The target was a DUF2917 domain-containing protein from Burkholderiales.

Target sequence: MPARRHQEHTMLIDVPRTRLLLQRGQISRLPEARATHLCSASGTLWITIDHDSRDIVLEPGQCFVVQTDEAVTVSALSGPAVLDLRPAAAGARQ

Starting antibody Fv, numbered sequentially along each chain: VH: QVQLVQSGAEVKKPGSSVKVSCKASGYTFTNYFSSWVRQAPGQGLEYLGIILPLFLLINYNEKFKGRVTITADKSTSTAYMELSSLRSEDTAVYYCARDNTGSSGDDYKDNVWGQGTMVTVSS VL: DVVMTQSPLSLPVTLGQPASISCRSSQSFDDEDMLRFFYWFQQRPGQSPRRLIYEASKLDSGVPDRFSGSGSGTDFTLKISRVEAEDVGVYYCMQLFNNQGTFGQGTKLEIK

Nothing was measured experimentally; all structures and binding effects were computational predictions.

The first mutant carried L:Asp33Tyr in CDR-L1 (L: and H: mark the light and heavy chains; unprefixed residues are the target's). The aspartate had formed a salt bridge with Arg19. According to the model, the replacement likely had no effect on binding. The tyrosine lay against Ala41 and Ser42, so new packing may have offset the lost charge pair. The starting sequence remained the working design.

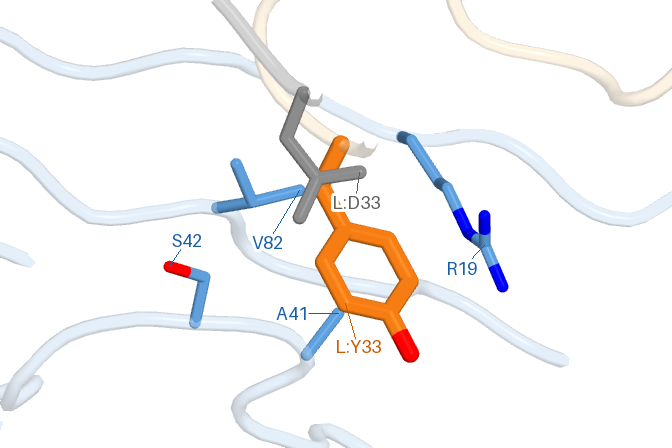
L:Asp33Tyr is shown with the old side chain gray, the new one orange, and target residues Arg19, Ala41, Ser42 and Val82 blue. Dashes in these pictures mark polar contacts in a single prediction; the description keeps to bonds found in a majority of the models.

In CDR-H2, H:Phe55Tyr added a hydroxyl to a ring that had rested on Thr36, Leu85 and Pro87. The computed outcome was positive for binding, and this mutant became the working design. The tyrosine kept Thr36 and Leu85, while H:Tyr32 gained contact with Pro16 and H:Asp107 with Arg17. The hydroxyl had no evident partner, so the benefit may have come from the seating of neighboring loops.

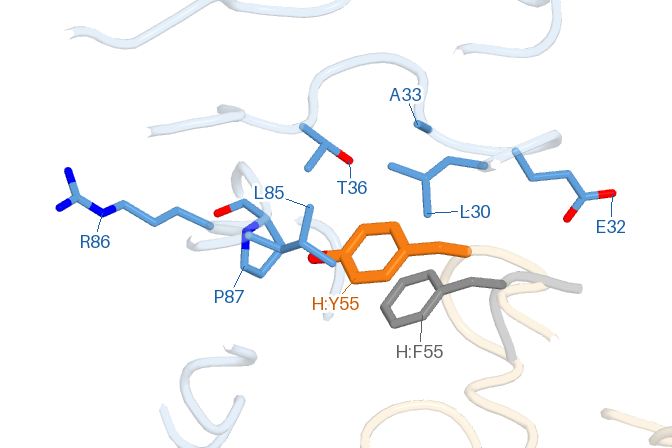
H:Phe55Tyr is shown with target residues including Thr36, Leu85 and Pro87.

L:Arg36Lys altered a CDR-L1 arginine that had pressed against Arg19 despite their shared positive charge. This mutant was predicted to bind about as well as the working design and was set aside. Lysine lost the packing, and the L:Asp33 salt bridge disappeared, but the potential repulsion remained.

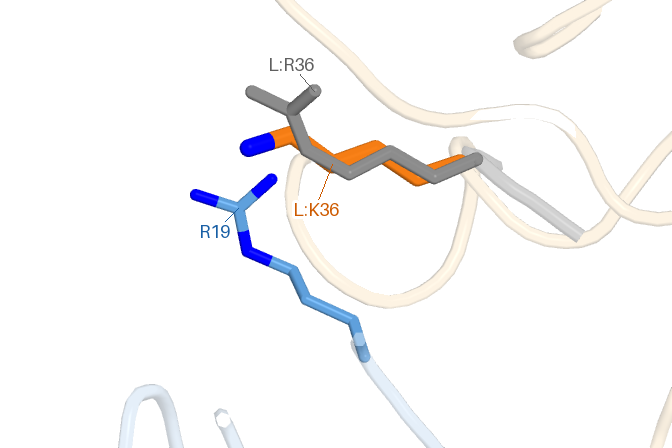
L:Arg36Lys is shown with target Arg19.

L:Asn99Leu replaced a polar CDR-L3 residue that had touched Leu20. It was expected to lower affinity, and asparagine was retained. The leucine still reached Leu20, but the binder shifted. H:Ser104 gained a backbone hydrogen bond with Arg17, while the recent H:Tyr32 and H:Asp107 contacts vanished, along with a hydrogen bond from L:Gln27 to Gln23. Matching one hydrophobic residue to another apparently did not repay the wider disturbance.

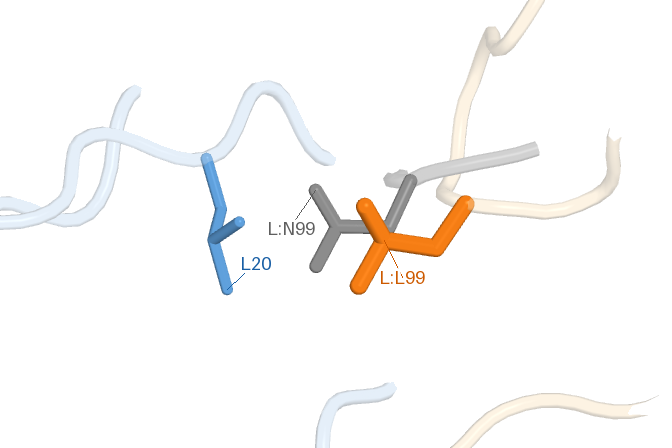
L:Asn99Leu is shown with target Leu20.

L:Ser61Glu introduced a charge in CDR-L2, where serine had made no lasting target contact. With this replacement, modelled engagement was preserved, and the working design stood. Glutamate also found no partner. Elsewhere, L:Asn98 gained a hydrogen bond and packing with Ser28, perhaps balancing the loss of the H:Asp107 and L:Gln27 contacts.

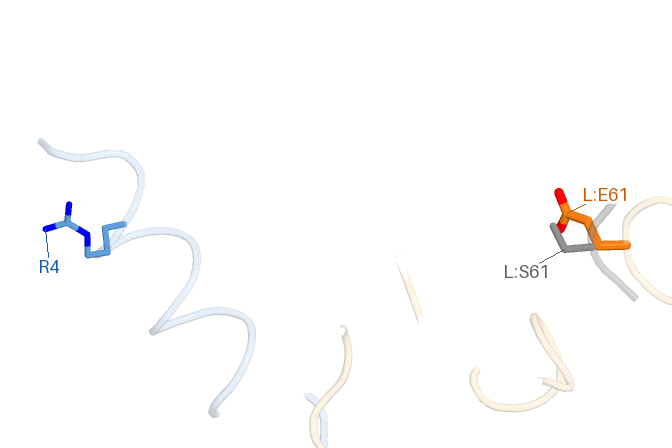
L:Ser61Glu is shown with target Arg4.

L:Ser61Pro exchanged the same noncontacting serine for proline, which restricts the backbone. The model indicated no likely effect on binding, and serine stayed. Proline made no steady contact either, suggesting that this position contributed little to recognition.

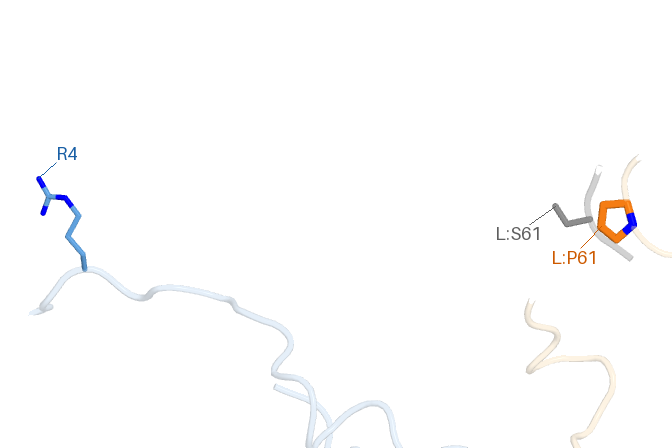
L:Ser61Pro is shown with target Arg4.

The next mutant combined H:Lys109Tyr in CDR-H3 with L:Asp33Glu. The lysine had lacked a stable target partner, whereas the aspartate had paired with Arg19. The computed comparison favored the mutant, and both replacements entered the working design. H:Tyr109 made no steady contact, but the longer L:Glu33 lay against Ala41, Ser42 and Val82. Arg19 now formed a salt bridge with H:Asp107, which left Arg17, and hydrogen bonds with H:Thr101 and the H:Gly102 backbone. This network plausibly explained the gain, although neither replacement could be credited alone.

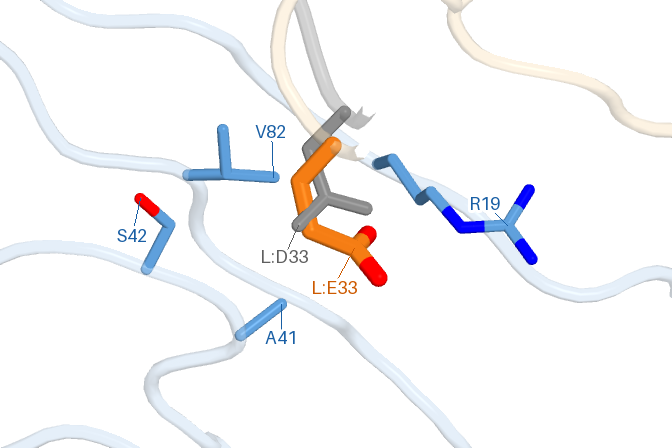
L:Asp33Glu is shown with target Arg19, Ala41, Ser42 and Val82.

L:Asp31Pro and L:Arg36Ser were made together in CDR-L1, where the aspartate had hydrogen-bonded to Ser42 and the arginine had leaned on Arg19. The mutant was predicted to bind less avidly than the working design and was dropped. Both new residues only grazed those partners. Arg19 lost its bonds to H:Gly102 and H:Asp107, the latter turning to Arg17. These losses may have outweighed any relief from removing a like charge.

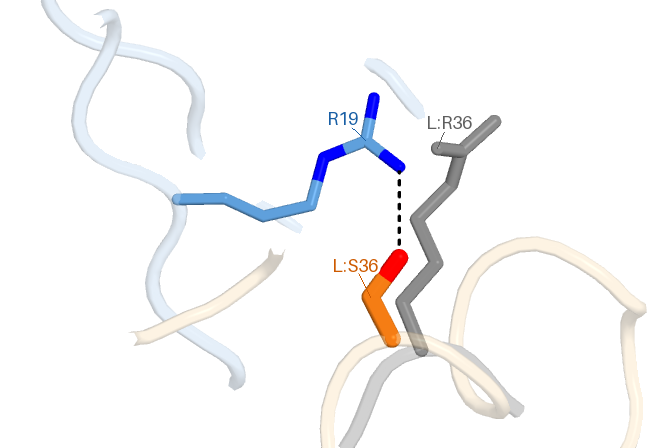
L:Arg36Ser is shown with target Arg19.

H:Leu52Thr shortened a CDR-H2 side chain that had contacted Thr18. It was expected to leave affinity intact and was not carried forward. Threonine no longer held the target steadily, which suggested that the leucine contact was dispensable.

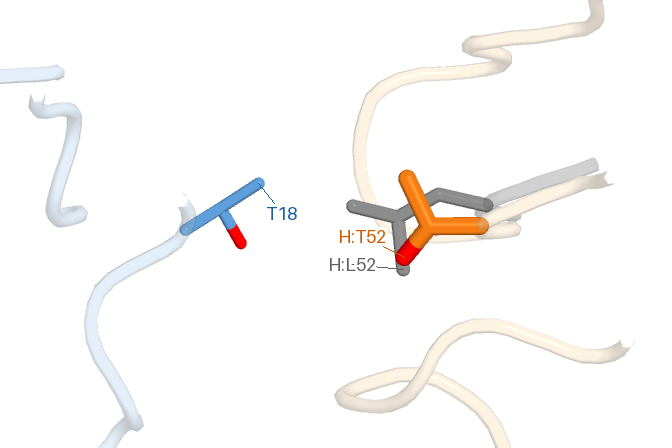
H:Leu52Thr is shown with target Thr18.

H:Thr101Gln lengthened a CDR-H3 residue that had hydrogen-bonded to the Arg19 backbone. With glutamine present, predicted engagement was preserved, and the working design was unchanged. Glutamine merely brushed Arg19, so this particular hydrogen bond probably contributed little by itself.

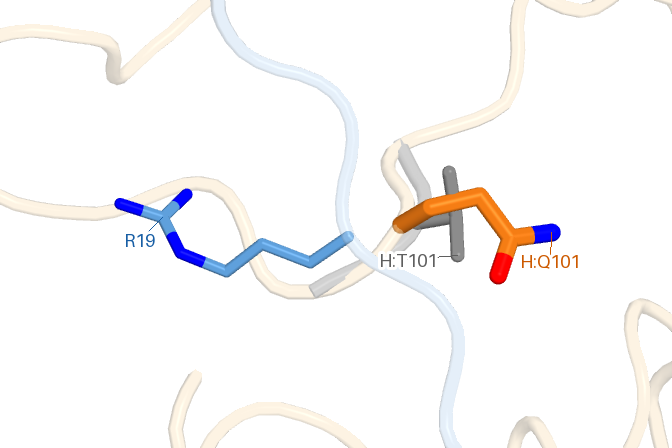
H:Thr101Gln is shown with target Arg19.

H:Gly102Asp added a side chain to the adjacent glycine, whose backbone had hydrogen-bonded to Arg19. According to the model, it likely diminished binding, and glycine was kept. The aspartate packed and formed a salt bridge with Arg19, but the backbone bond and the H:Asp107 bridge were lost. The new charge pair appeared to compete with existing interactions instead of adding to them.

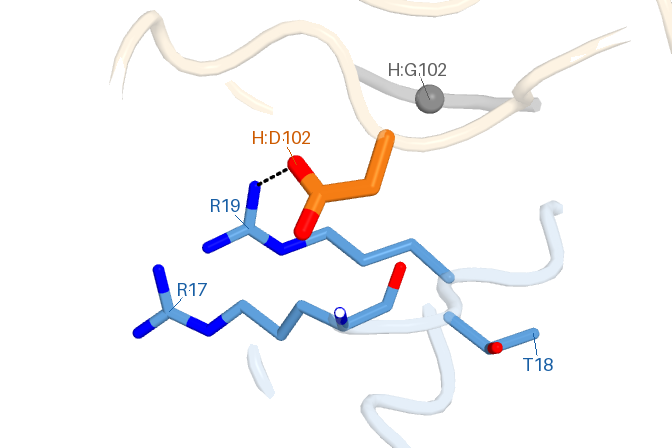
H:Gly102Asp is shown with target Arg17, Thr18 and Arg19.

H:Tyr32Leu in CDR-H1 and L:Phe37Leu in CDR-L1 replaced two aromatic residues. The tyrosine had touched Pro16, and the phenylalanine had nestled among Arg19, Leu20, Leu21 and Val82. The computed outcome was strongly negative for binding, and neither was kept. H:Leu32 scarcely reached Pro16, and L:Leu37 retained only Leu21. The CDR-H3 network around Arg19 dissolved, although salt bridges appeared from L:Glu33 to Arg19 and from H:Lys74 to Glu32. Lost aromatic packing was a plausible cause, but each ring's share remained unknown.

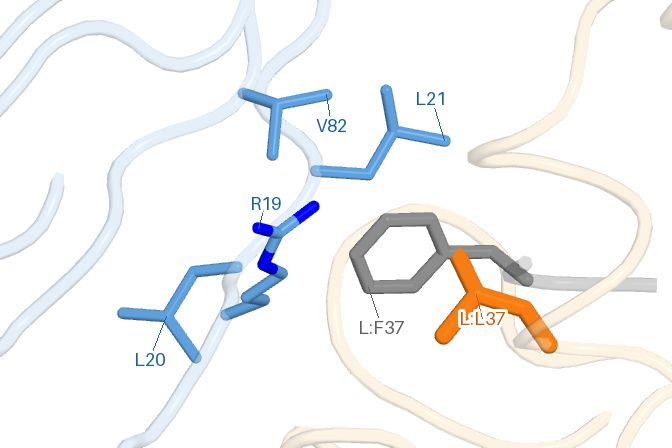
L:Phe37Leu is shown with target Arg19, Leu20, Leu21 and Val82.

H:Leu57Pro was paired with L:Phe37Tyr. The CDR-H2 leucine had contacted Leu20 and Leu30, while the phenylalanine had covered Arg19 through Leu21 and Val82. This mutant was predicted to bind far less avidly and was discarded. It could not be placed reliably on the target, so contacts offered no explanation. Proline might have distorted its loop, or the hydroxyl might have suited the largely nonpolar patch poorly.

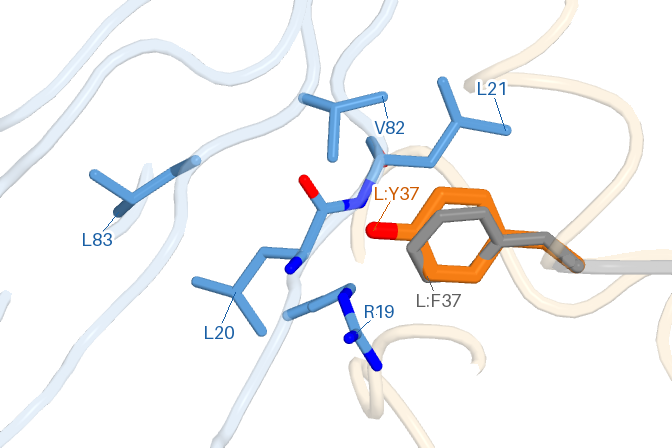
L:Phe37Tyr is overlaid on the working design's pose, with target Arg19, Leu20, Leu21, Val82 and Leu83.

L:Phe97Val reduced a CDR-L3 side chain that had rested on Leu21 and Gln23. It was expected to raise affinity and joined the working design. Valine kept both contacts, while neighboring L:Asn98 gave up packing against Leu22 and gained hydrogen bonds to the backbone and side chain of Gln23. The smaller residue probably let its neighbor settle into a better bonding position.

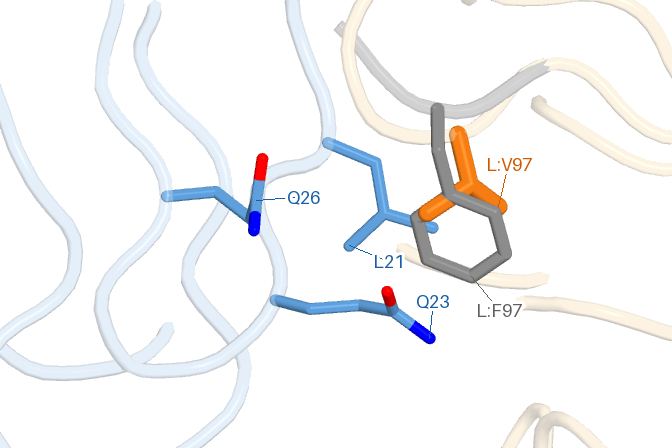
L:Phe97Val is shown with target Leu21, Gln23 and Gln26.

H:Gly102Glu and L:Asn98Thr changed both CDR3 loops. The glycine had bonded to Arg19; the asparagine had paired backbones with Leu21, hydrogen-bonded to Gln23 and packed against Gln23 and Gln26. With both replacements, modelled engagement was severely impaired, and the working design stood. H:Glu102 and L:Glu33 formed salt bridges with Arg19, but the glycine's backbone bond was gone. Threonine bonded only to Leu21, and L:Asn99 lost Leu20. Either replacement could have contributed, and new salt bridges again did not seem to compensate.

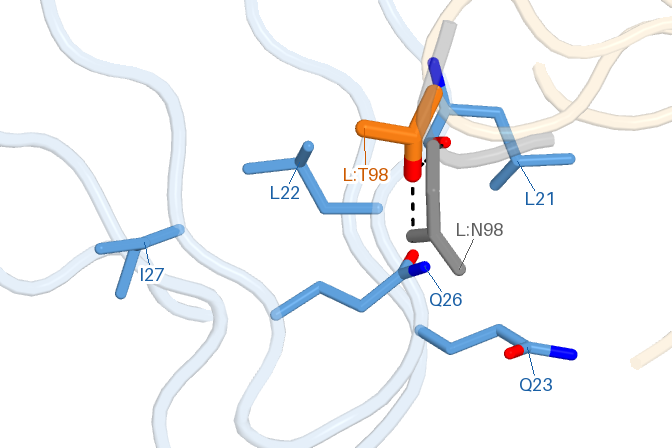
L:Asn98Thr is shown with target residues including Leu21, Gln23 and Gln26.

L:Glu33Arg reversed the charge of the CDR-L1 residue lying against Ala41, Ser42 and Val82. The model indicated that binding was likely diminished, so glutamate stayed. Arginine touched Ala41 and hydrogen-bonded to its backbone but left Ser42 and Val82. Reduced packing and another positive charge in the vicinity of Arg19 may both have mattered.

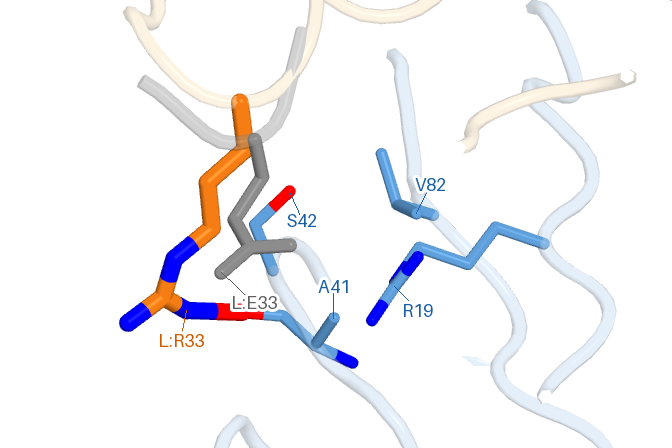
L:Glu33Arg is shown with target Arg19, Ala41, Ser42 and Val82.

L:Met34Trp enlarged the next CDR-L1 residue, which had contacted Leu21 and Pro80. The computed outcome was negative for binding, and methionine was retained. Tryptophan kept both partners, but L:Glu33 lost Ala41 and Val82, while H:Asn31 gained Val15. The rigid indole may have displaced its neighbor where flexible methionine had accommodated it.

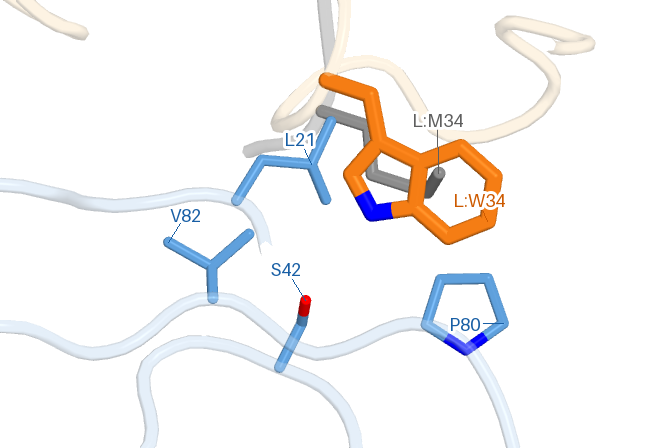
L:Met34Trp is shown with target Leu21, Ser42, Pro80 and Val82.

The best design overall carried H:Phe55Tyr, H:Lys109Tyr, L:Asp33Glu and L:Phe97Val. Its interface was modelled with confidence, and its predicted binding was far better than that of the start.

Final sequence: VH: QVQLVQSGAEVKKPGSSVKVSCKASGYTFTNYFSSWVRQAPGQGLEYLGIILPLYLLINYNEKFKGRVTITADKSTSTAYMELSSLRSEDTAVYYCARDNTGSSGDDYYDNVWGQGTMVTVSS VL: DVVMTQSPLSLPVTLGQPASISCRSSQSFDDEEMLRFFYWFQQRPGQSPRRLIYEASKLDSGVPDRFSGSGSGTDFTLKISRVEAEDVGVYYCMQLVNNQGTFGQGTKLEIK

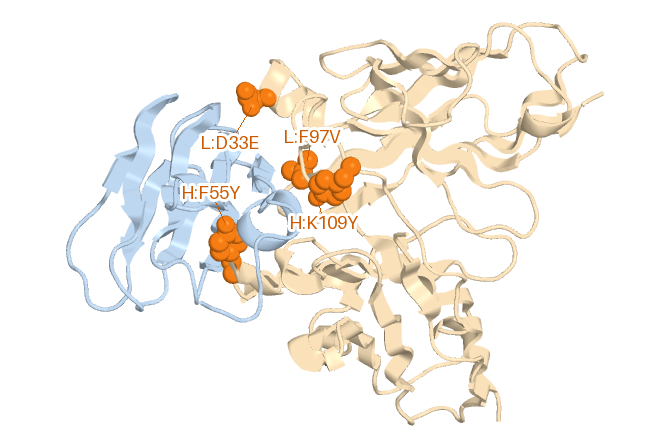
The final complex is shown with the target pale blue, the binder pale orange, and side chains differing from the start as orange spheres.

The predictions favored a binder that held the target strand from Arg19 to Leu21, and nearby Gln23, with both packing and hydrogen bonds. Around Arg19, the preferred arrangement was glycine at H:102 with aspartate at H:107 supplying the countercharge. Near Leu21 and Gln23, it was compact valine at L:97 followed by asparagines at L:98 and L:99. Tyrosine suited H:55, flexible methionine suited L:34, and glutamate was preferred to arginine at L:33. Phenylalanine at L:37, tyrosine at H:32 and leucine at H:57 supplied further packing, although these, like L:Asn98, were changed only in pairs. H:52, H:101 and L:61 tolerated the replacements tried.

The predictions disfavored an acidic side chain at H:102, leucine at L:99 and a bulky ring at L:34, as well as the paired changes that removed aromatic packing or put proline at contacting positions. Above all, they weighed against gaining a salt bridge at the expense of the existing network around Arg19.